Engineer: The target is the uncharacterized 12.4 kDa protein from the nrdA-td intergenic region of phage T4: MTNYSSVGRLCRVVNKYKSDFDVNIHRGTFWGNYVGKDAGSREAAIELFKKDFIRRIKSGEITKAHLEPLRGMRLGCTCKPKPCHGDIIAHIVNRLFKDDFQVEDLCN

The starting antibody Fv is: VH: QVQLVQSGAEVKKPGASVKVSCKAFGYTSIFDGMHWVRQAPGQGLEWVGWIILVDGRTKYAQKFQGRVTMTRDTSISTAYMELSRLRSDDTAVYYCARVFNNEPIDGFDVWGQGTMVTVSS VL: DIQMTQSPSSVSASVGDRVTIACRASQDIELKLNWYQQRPGKAPQLLIYAADRLHSGVPSRFSGSGSGTDFTLTINSLQPEDFATYYCQQDYGDPWTFGGGTKLEIK

Predicted complex (target, then binder):
Amino acid sequence: MTNYSSVGRLCRVVNKYKSDFDVNIHRGTFWGNYVGKDAGSREAAIELFKKDFIRRIKSGEITKAHLEPLRGMRLGCTCKPKPCHGDIIAHIVNRLFKDDFQVEDLCN
Amino acid sequence: QVQLVQSGAEVKKPGASVKVSCKAFGYTSIFDGMHWVRQAPGQGLEWVGWIILVDGRTKYAQKFQGRVTMTRDTSISTAYMELSRLRSDDTAVYYCARVFNNEPIDGFDVWGQGTMVTVSS
Amino acid sequence: DIQMTQSPSSVSASVGDRVTIACRASQDIELKLNWYQQRPGKAPQLLIYAADRLHSGVPSRFSGSGSGTDFTLTINSLQPEDFATYYCQQDYGDPWTFGGGTKLEIK
């Protein structure tokens, strides 16, 4: 068995029609993009999701305990290879579980 | 190996309300959605709405908006659907069904046994 | 709302027959189509999700196909336990909607 402790698998988004996945992120679950539903473009929908997702983390509506189960997981969407809201989730999960990173550091 | 168990059958008069419970047994996630689907006698399936268990957010089909309220109590693994101002055409079997956050499966994998609600004058 | 139209509404068949059930969506729903079996007096049971993915424990004589607006459930070599009502359901957009059902009866 190789030692992967320093190279742990990252949370990432996959196309659920083209591969297996671990976590369902579409509507009907906690991780769905509800704020971006009528945004007018994919990019606008993702930006609305990002702002709302960061706000919910900073307010404590979403905690590190909620996000920890996503570490290393394949987030299933229908969008890849196009950008999707799952990219925001994966990026934030991969950042928040590094040493010395704080919730207050989320700005982007 | 999740099981959903619903409350018993109800008989109501028009104008009353009914509250159906759905309790989960087995391993589940608070990130799951609990959905409600009804079936009038001899008819097809009709989606009523969902509730997200961890935070209580809801979405209802437009025809039920203003008459349905979905709630949950995560401490006892139970979701509720309340339908008010009942009419005879609300007579149906009401099912809860769960959408799992942590399974590589879409659709309604696990269903409750159904609760018959009869509305008669 | 996305309308789901099933055909036929009923079909009579014998054990060993091959049966095909169609489902059409009123708009492109990609592959977001699920199939359920419902026996009398029972809750529906998931057979197929994402158009063609067989749910665990479902016999291989069941298969699904299609994309976009036109979808098909096929049952090869019917068994006595397959006589039931079948529903398609889209999970592409709110509200999630079901087809009107297809009753499969023994001839």

How does it sit?

Analyst: All structures and binding effects here are computed, not measured. Numbering is sequential along each chain, and three-letter residues are the target's unless labelled heavy-chain or light-chain.

The Fv mainly covers target loops. Heavy-chain Phe31 lies against Phe30, Trp31 and His66, and light-chain Leu31 against Tyr17. Salt bridges join heavy-chain Asp106 to Lys16 and light-chain Asp94 to Arg27.

Engineer: Should heavy-chain V99Y with light-chain D94E be avoided? The valine grazes Asn24, Gly28 and Thr29; the aspartate pairs with Arg27.

Analyst: No, predicted binding improves, making this the running best. Tyrosine packs against all three and His26, hydrogen-bonding to Asn24 and His26, while glutamate keeps the salt bridge. Better filling may help, though neither substitution is isolated.

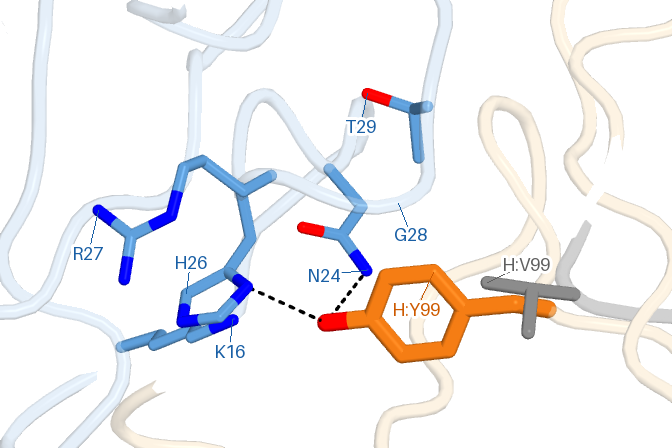
Heavy-chain V99Y near Asn24, His26 and Thr29, with the old side chain gray, the new orange and target residues blue. Only one of the repeated predictions is pictured each time, with dashes for its possible hydrogen bonds; the text follows the consensus of the predictions, so the two can differ.

Engineer: What happens with heavy-chain E103N and light-chain W96Y? The glutamate brushes Phe21 and Asp22; the tryptophan rests on Gly28.

Analyst: Predicted binding decreases sharply. Asparagine stays peripheral, and tyrosine hydrogen-bonds to the Arg27 and Gly28 backbones. Those bonds may not repay the lost packing on Gly28.

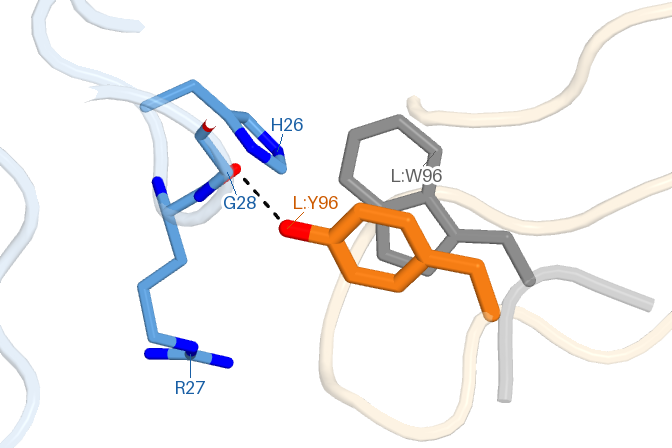
Light-chain W96Y beside His26, Arg27 and Gly28.

Engineer: Evaluate heavy-chain N101A with light-chain K32E. The asparagine contacts Asn24 and Thr29, the lysine Tyr17 and Thr78.

Analyst: This design is predicted to outperform the running best and replaces it. Alanine keeps the backbone bond to Asn24 and the Thr29 packing, so a small side chain seems sufficient. Glutamate hydrogen-bonds to His26. Either could contribute.

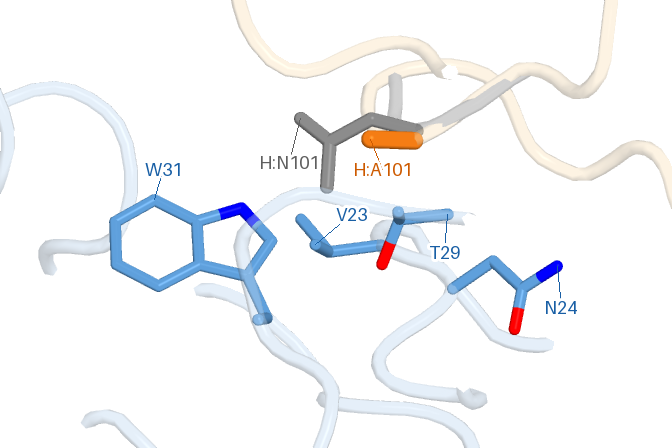
Heavy-chain N101A beside Asn24, Thr29 and Trp31.

Engineer: Do heavy-chain R57M and A101L favour binding? The arginine lies on Tyr34, near positively charged Arg56; the alanine meets Asn24 and Thr29.

Analyst: They strongly disfavour it in the model. Both keep their packing partners, but heavy-chain Gly33 loses its backbone bond to Gly28. Leucine's bulk may displace nearby loops.

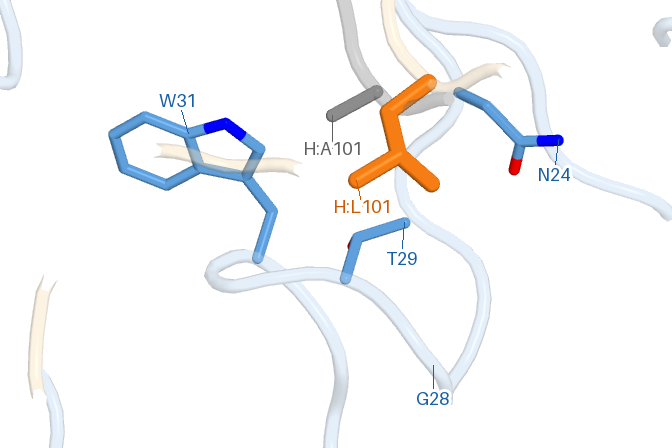
Heavy-chain A101L beside Asn24, Gly28 and Thr29.

Engineer: Do light-chain R53E and G93W reduce the hold? The arginine bonds to the Lys16 and Tyr17 backbones; the glycine skims Arg27.

Analyst: Yes, the predicted hold is reduced. Tryptophan gains packing against Arg27 and Lys37, but glutamate cannot donate arginine's hydrogen bonds, a plausible cost.

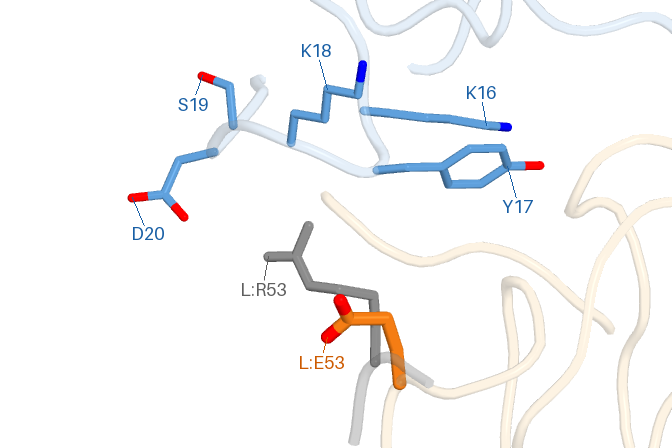
Light-chain R53E near Lys16 and Tyr17.

Engineer: Should heavy-chain W50V, E103M and I105Y be avoided? The tryptophan packs against Gly28 and Tyr34; the others hover near Phe21 and Asn24.

Analyst: Not necessarily; the prediction is neutral, so the running best stays. Valine gives up that packing, and the others remain marginal. New contacts elsewhere, including a salt bridge to Arg56, may compensate.

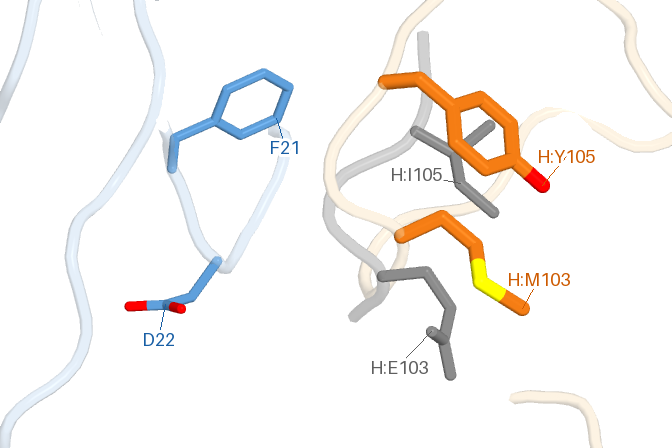
Heavy-chain E103M and I105Y near Phe21 and Asp22.

Engineer: What happens with heavy-chain Y99F and light-chain R53K? The tyrosine hydrogen-bonds to Asn24 and His26, the arginine to Lys16 and Tyr17.

Analyst: Computed binding stays put. Phenylalanine preserves the ring's packing, and lysine still bonds to Tyr17's backbone. The ring seems more important than its hydroxyl.

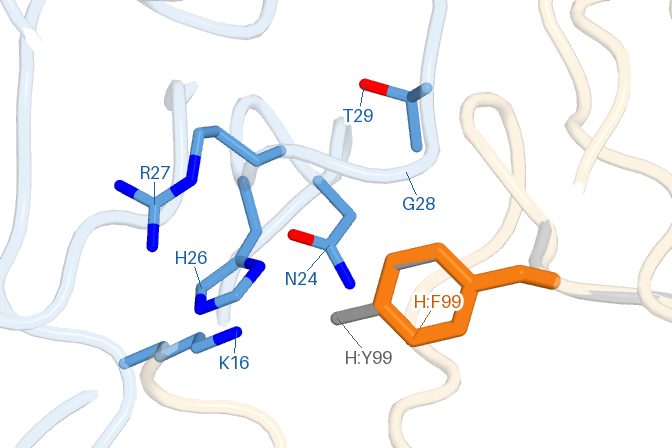
Heavy-chain Y99F beside Asn24, His26 and Thr29.

Engineer: Evaluate heavy-chain G33Y and V54M. The glycine shares a backbone bond with Gly28; the valine touches Phe30.

Analyst: The design is predicted to fall far below the running best. No reliable pose emerges, so its contacts are unknown. Tyrosine might obstruct the close approach of the two backbones.

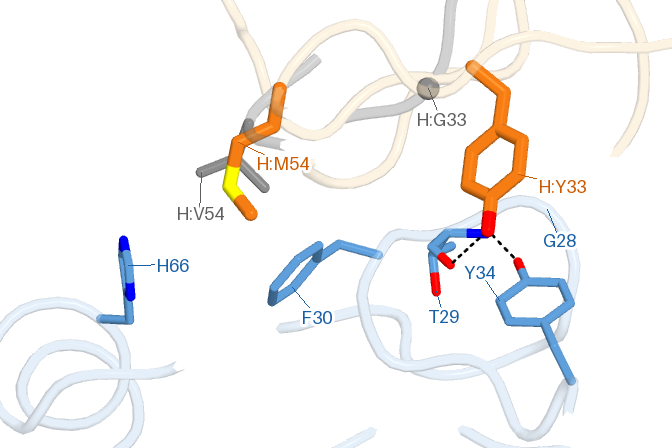
Heavy-chain G33Y and V54M with Gly28, Phe30 and His66.

Engineer: Do heavy-chain I52L and P104M with light-chain E32V favour binding? The isoleucine spans Gly28 to Phe30, the proline grazes Phe21 and Asp22, and the glutamate contacts His26 and Thr78.

Analyst: They strongly disfavour predicted binding. Leucine trades Gly28 for Tyr34, methionine reaches Asp20 and Phe21, and valine meets Tyr17 without bonding to His26. The added hydrophobic contact may not offset the altered fit.

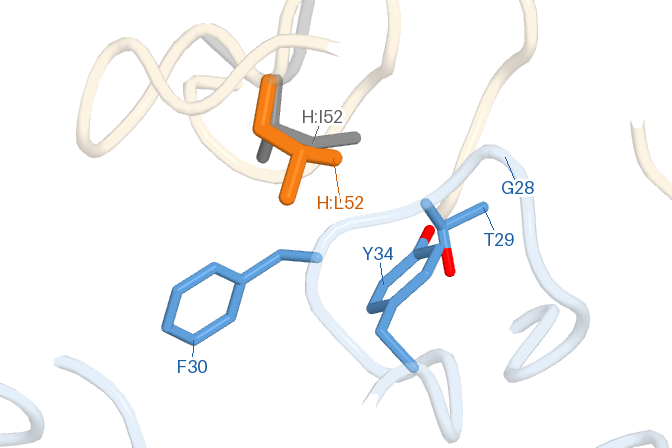
Heavy-chain I52L beside Gly28, Phe30 and Tyr34.

Engineer: Do heavy-chain A101I and D106Q loosen the hold? The alanine sits against Asn24 and Thr29; the aspartate pairs with Lys16.

Analyst: Yes, the modelled hold is much weaker. Isoleucine reaches Val23 and Trp31 but leaves Thr29, and glutamine reduces the salt bridge to a hydrogen bond. Crowding, lost charge or both could be responsible.

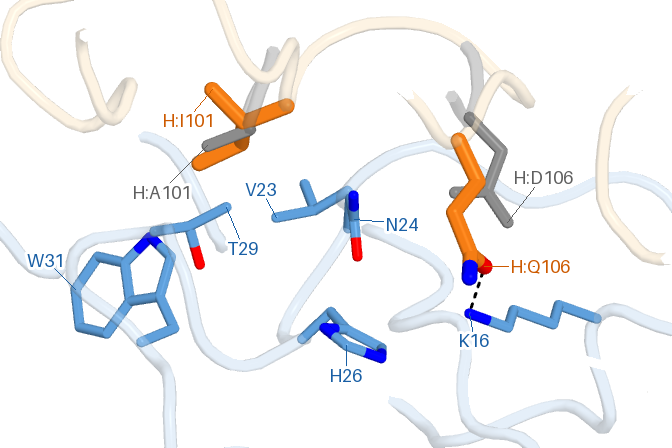
Heavy-chain A101I and D106Q near Lys16, Val23 and Trp31.

Engineer: Should heavy-chain Y99K and E103Y be avoided? The existing tyrosine nestles among Asn24, His26, Gly28 and Thr29; the glutamate hardly reaches the target.

Analyst: Yes, predicted binding drops. Lysine retains only Gly28 and Thr29. Losing the ring probably outweighs the new tyrosine's backbone bond to Asp22.

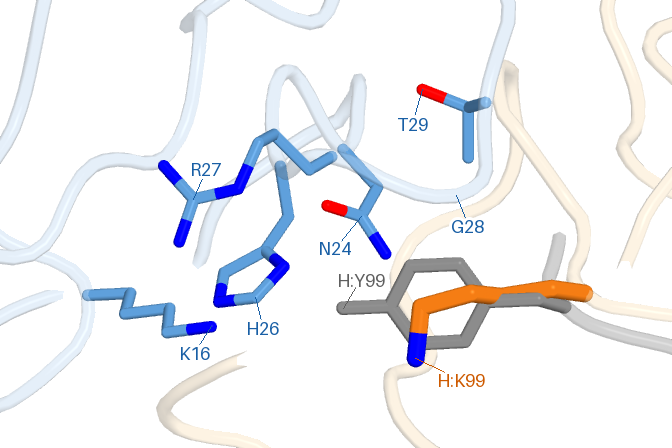
Heavy-chain Y99K among Asn24, His26, Gly28 and Thr29.

Engineer: What happens with heavy-chain V54L, N102F and P104S? The valine touches Phe30, the asparagine skims Asp22, Val23, Trp31 and Pro69, and the proline brushes Phe21 and Asp22.

Analyst: Predicted binding increases, and all three carry forward. Leucine adds His66, phenylalanine packs against Val23, Pro69 and Leu70, and serine hydrogen-bonds to Phe21's backbone. Covering that hydrophobic patch with a ring plausibly helps, but the credit belongs to the set.

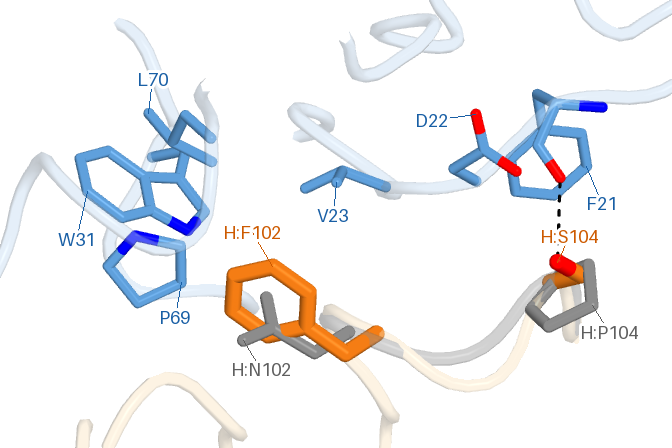
Heavy-chain N102F and P104S near Phe21, Val23, Pro69 and Leu70.

Engineer: Evaluate light-chain E32K and W96F. The glutamate contacts His26 and Thr78; the tryptophan covers Gly28.

Analyst: The design is expected to match the running best, which stays. Lysine sits near like-charged Lys16, and phenylalanine makes only faint contact. Lysine's packing against His26 and backbone bond to Tyr17 may balance those costs.

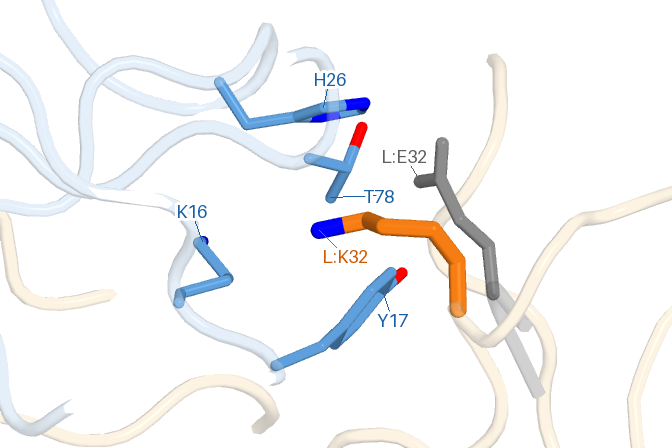
Light-chain E32K among Lys16, Tyr17, His26 and Thr78.

Engineer: Do heavy-chain Y99F and light-chain E94D favour binding or disfavour it? The tyrosine bonds to Asn24 amid its packing; the glutamate pairs with Arg27.

Analyst: Neither, the prediction suggests. Phenylalanine loses Asn24 but keeps His26, Gly28 and Thr29, and aspartate keeps the salt bridge. Either ring and either acid seem to serve.

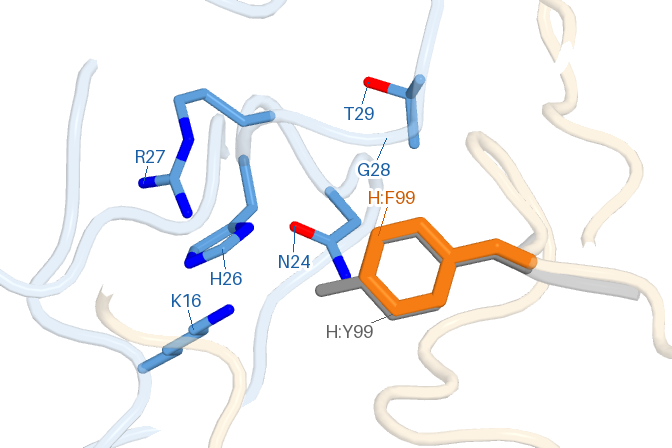
Heavy-chain Y99F near Asn24, His26 and Gly28.

Engineer: Do heavy-chain I52P and D106E with light-chain L31F reduce the hold? The old residues contact Gly28 through Phe30, Lys16 and Tyr17, respectively.

Analyst: Yes, the predicted hold falls greatly. Glutamate keeps Lys16 and phenylalanine keeps Tyr17, but proline scarcely reaches Phe30, and heavy-chain Gly33 loses its bond to Gly28. Poorer seating on that stretch is a likely cause.

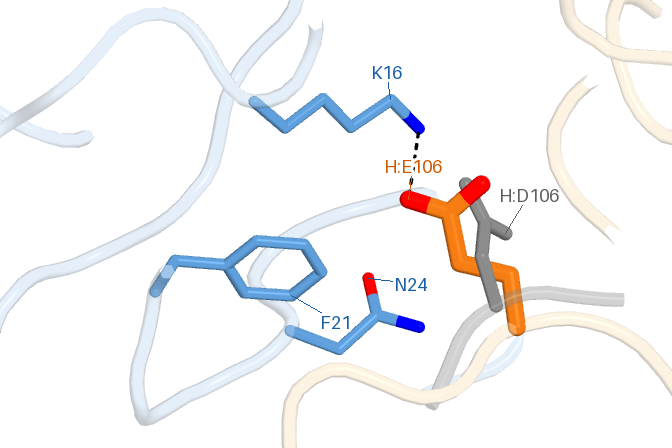
Heavy-chain D106E beside Lys16, Phe21 and Asn24.

Engineer: Should heavy-chain F100R with light-chain Y92D be avoided? The phenylalanine grazes Asn24 and Thr29; the tyrosine's backbone bonds to Arg27.

Analyst: Yes, computed binding drops. Aspartate preserves that bond, and arginine's backbone adds one to Asn24, so the contacts don't explain the decline.

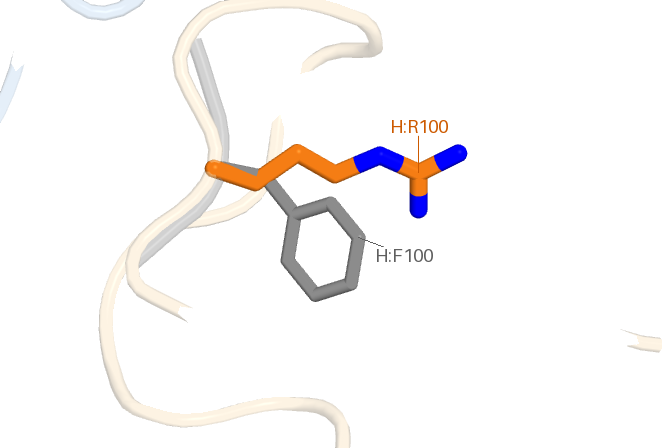
Heavy-chain F100R, with no target residue close enough to draw.

Engineer: What happens with heavy-chain F102N and S104I? The phenylalanine covers Val23, Pro69 and Leu70; the serine bonds to Phe21.

Analyst: Predicted binding decreases steeply. Asparagine leaves the patch largely uncovered, and isoleucine touches Phe21 without the hydrogen bond. At least one of those lost interactions probably matters considerably.

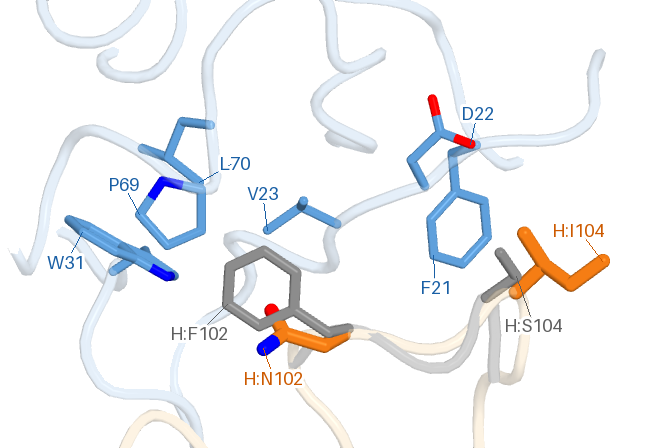
Heavy-chain F102N and S104I near Phe21, Val23, Pro69 and Leu70.

Engineer: Which design is best overall?

Analyst: The one carrying heavy-chain V54L, V99Y, N101A, N102F and P104S with light-chain K32E and D94E. It has a confidently modelled interface and is predicted to bind far better than the start: VH: QVQLVQSGAEVKKPGASVKVSCKAFGYTSIFDGMHWVRQAPGQGLEWVGWIILLDGRTKYAQKFQGRVTMTRDTSISTAYMELSRLRSDDTAVYYCARYFAFESIDGFDVWGQGTMVTVSS VL: DIQMTQSPSSVSASVGDRVTIACRASQDIELELNWYQQRPGKAPQLLIYAADRLHSGVPSRFSGSGSGTDFTLTINSLQPEDFATYYCQQDYGEPWTFGGGTKLEIK

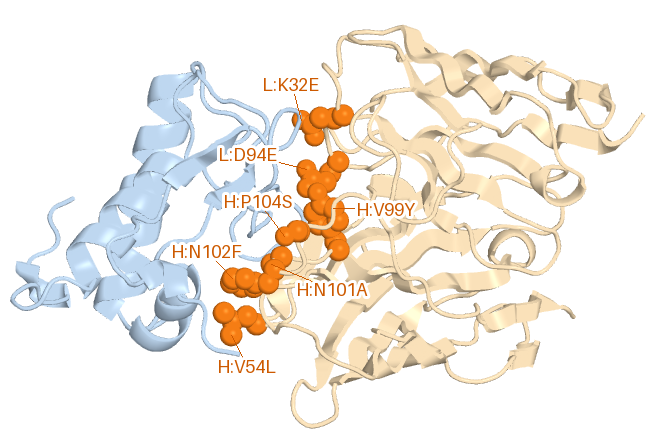
The final complex, with the target pale blue, the binder pale orange and substituted side chains as orange spheres.

Engineer: What does this target want from a binder?

Analyst: The predictions favour a close fit along Asn24 to Phe30. On the heavy chain, that means an aromatic ring at 99, small residues at 33 and 101, and hydrophobic ones around Phe30: phenylalanine at 31, isoleucine at 52 and leucine at 54. Heavy-chain Phe102 covers the Val23, Pro69 and Leu70 patch, with heavy-chain Ser104 bonding nearby.

They also favour acids at heavy-chain 106 and light-chain 94, facing Lys16 and Arg27, and a basic hydrogen-bond donor at light-chain 53. Designs fare worse with bulk at heavy-chain 33 or 101, proline at 52, or no ring at 99 or 102, and with an acid at light-chain 53. Because the substitutions come in groups, each single-position preference remains an inference.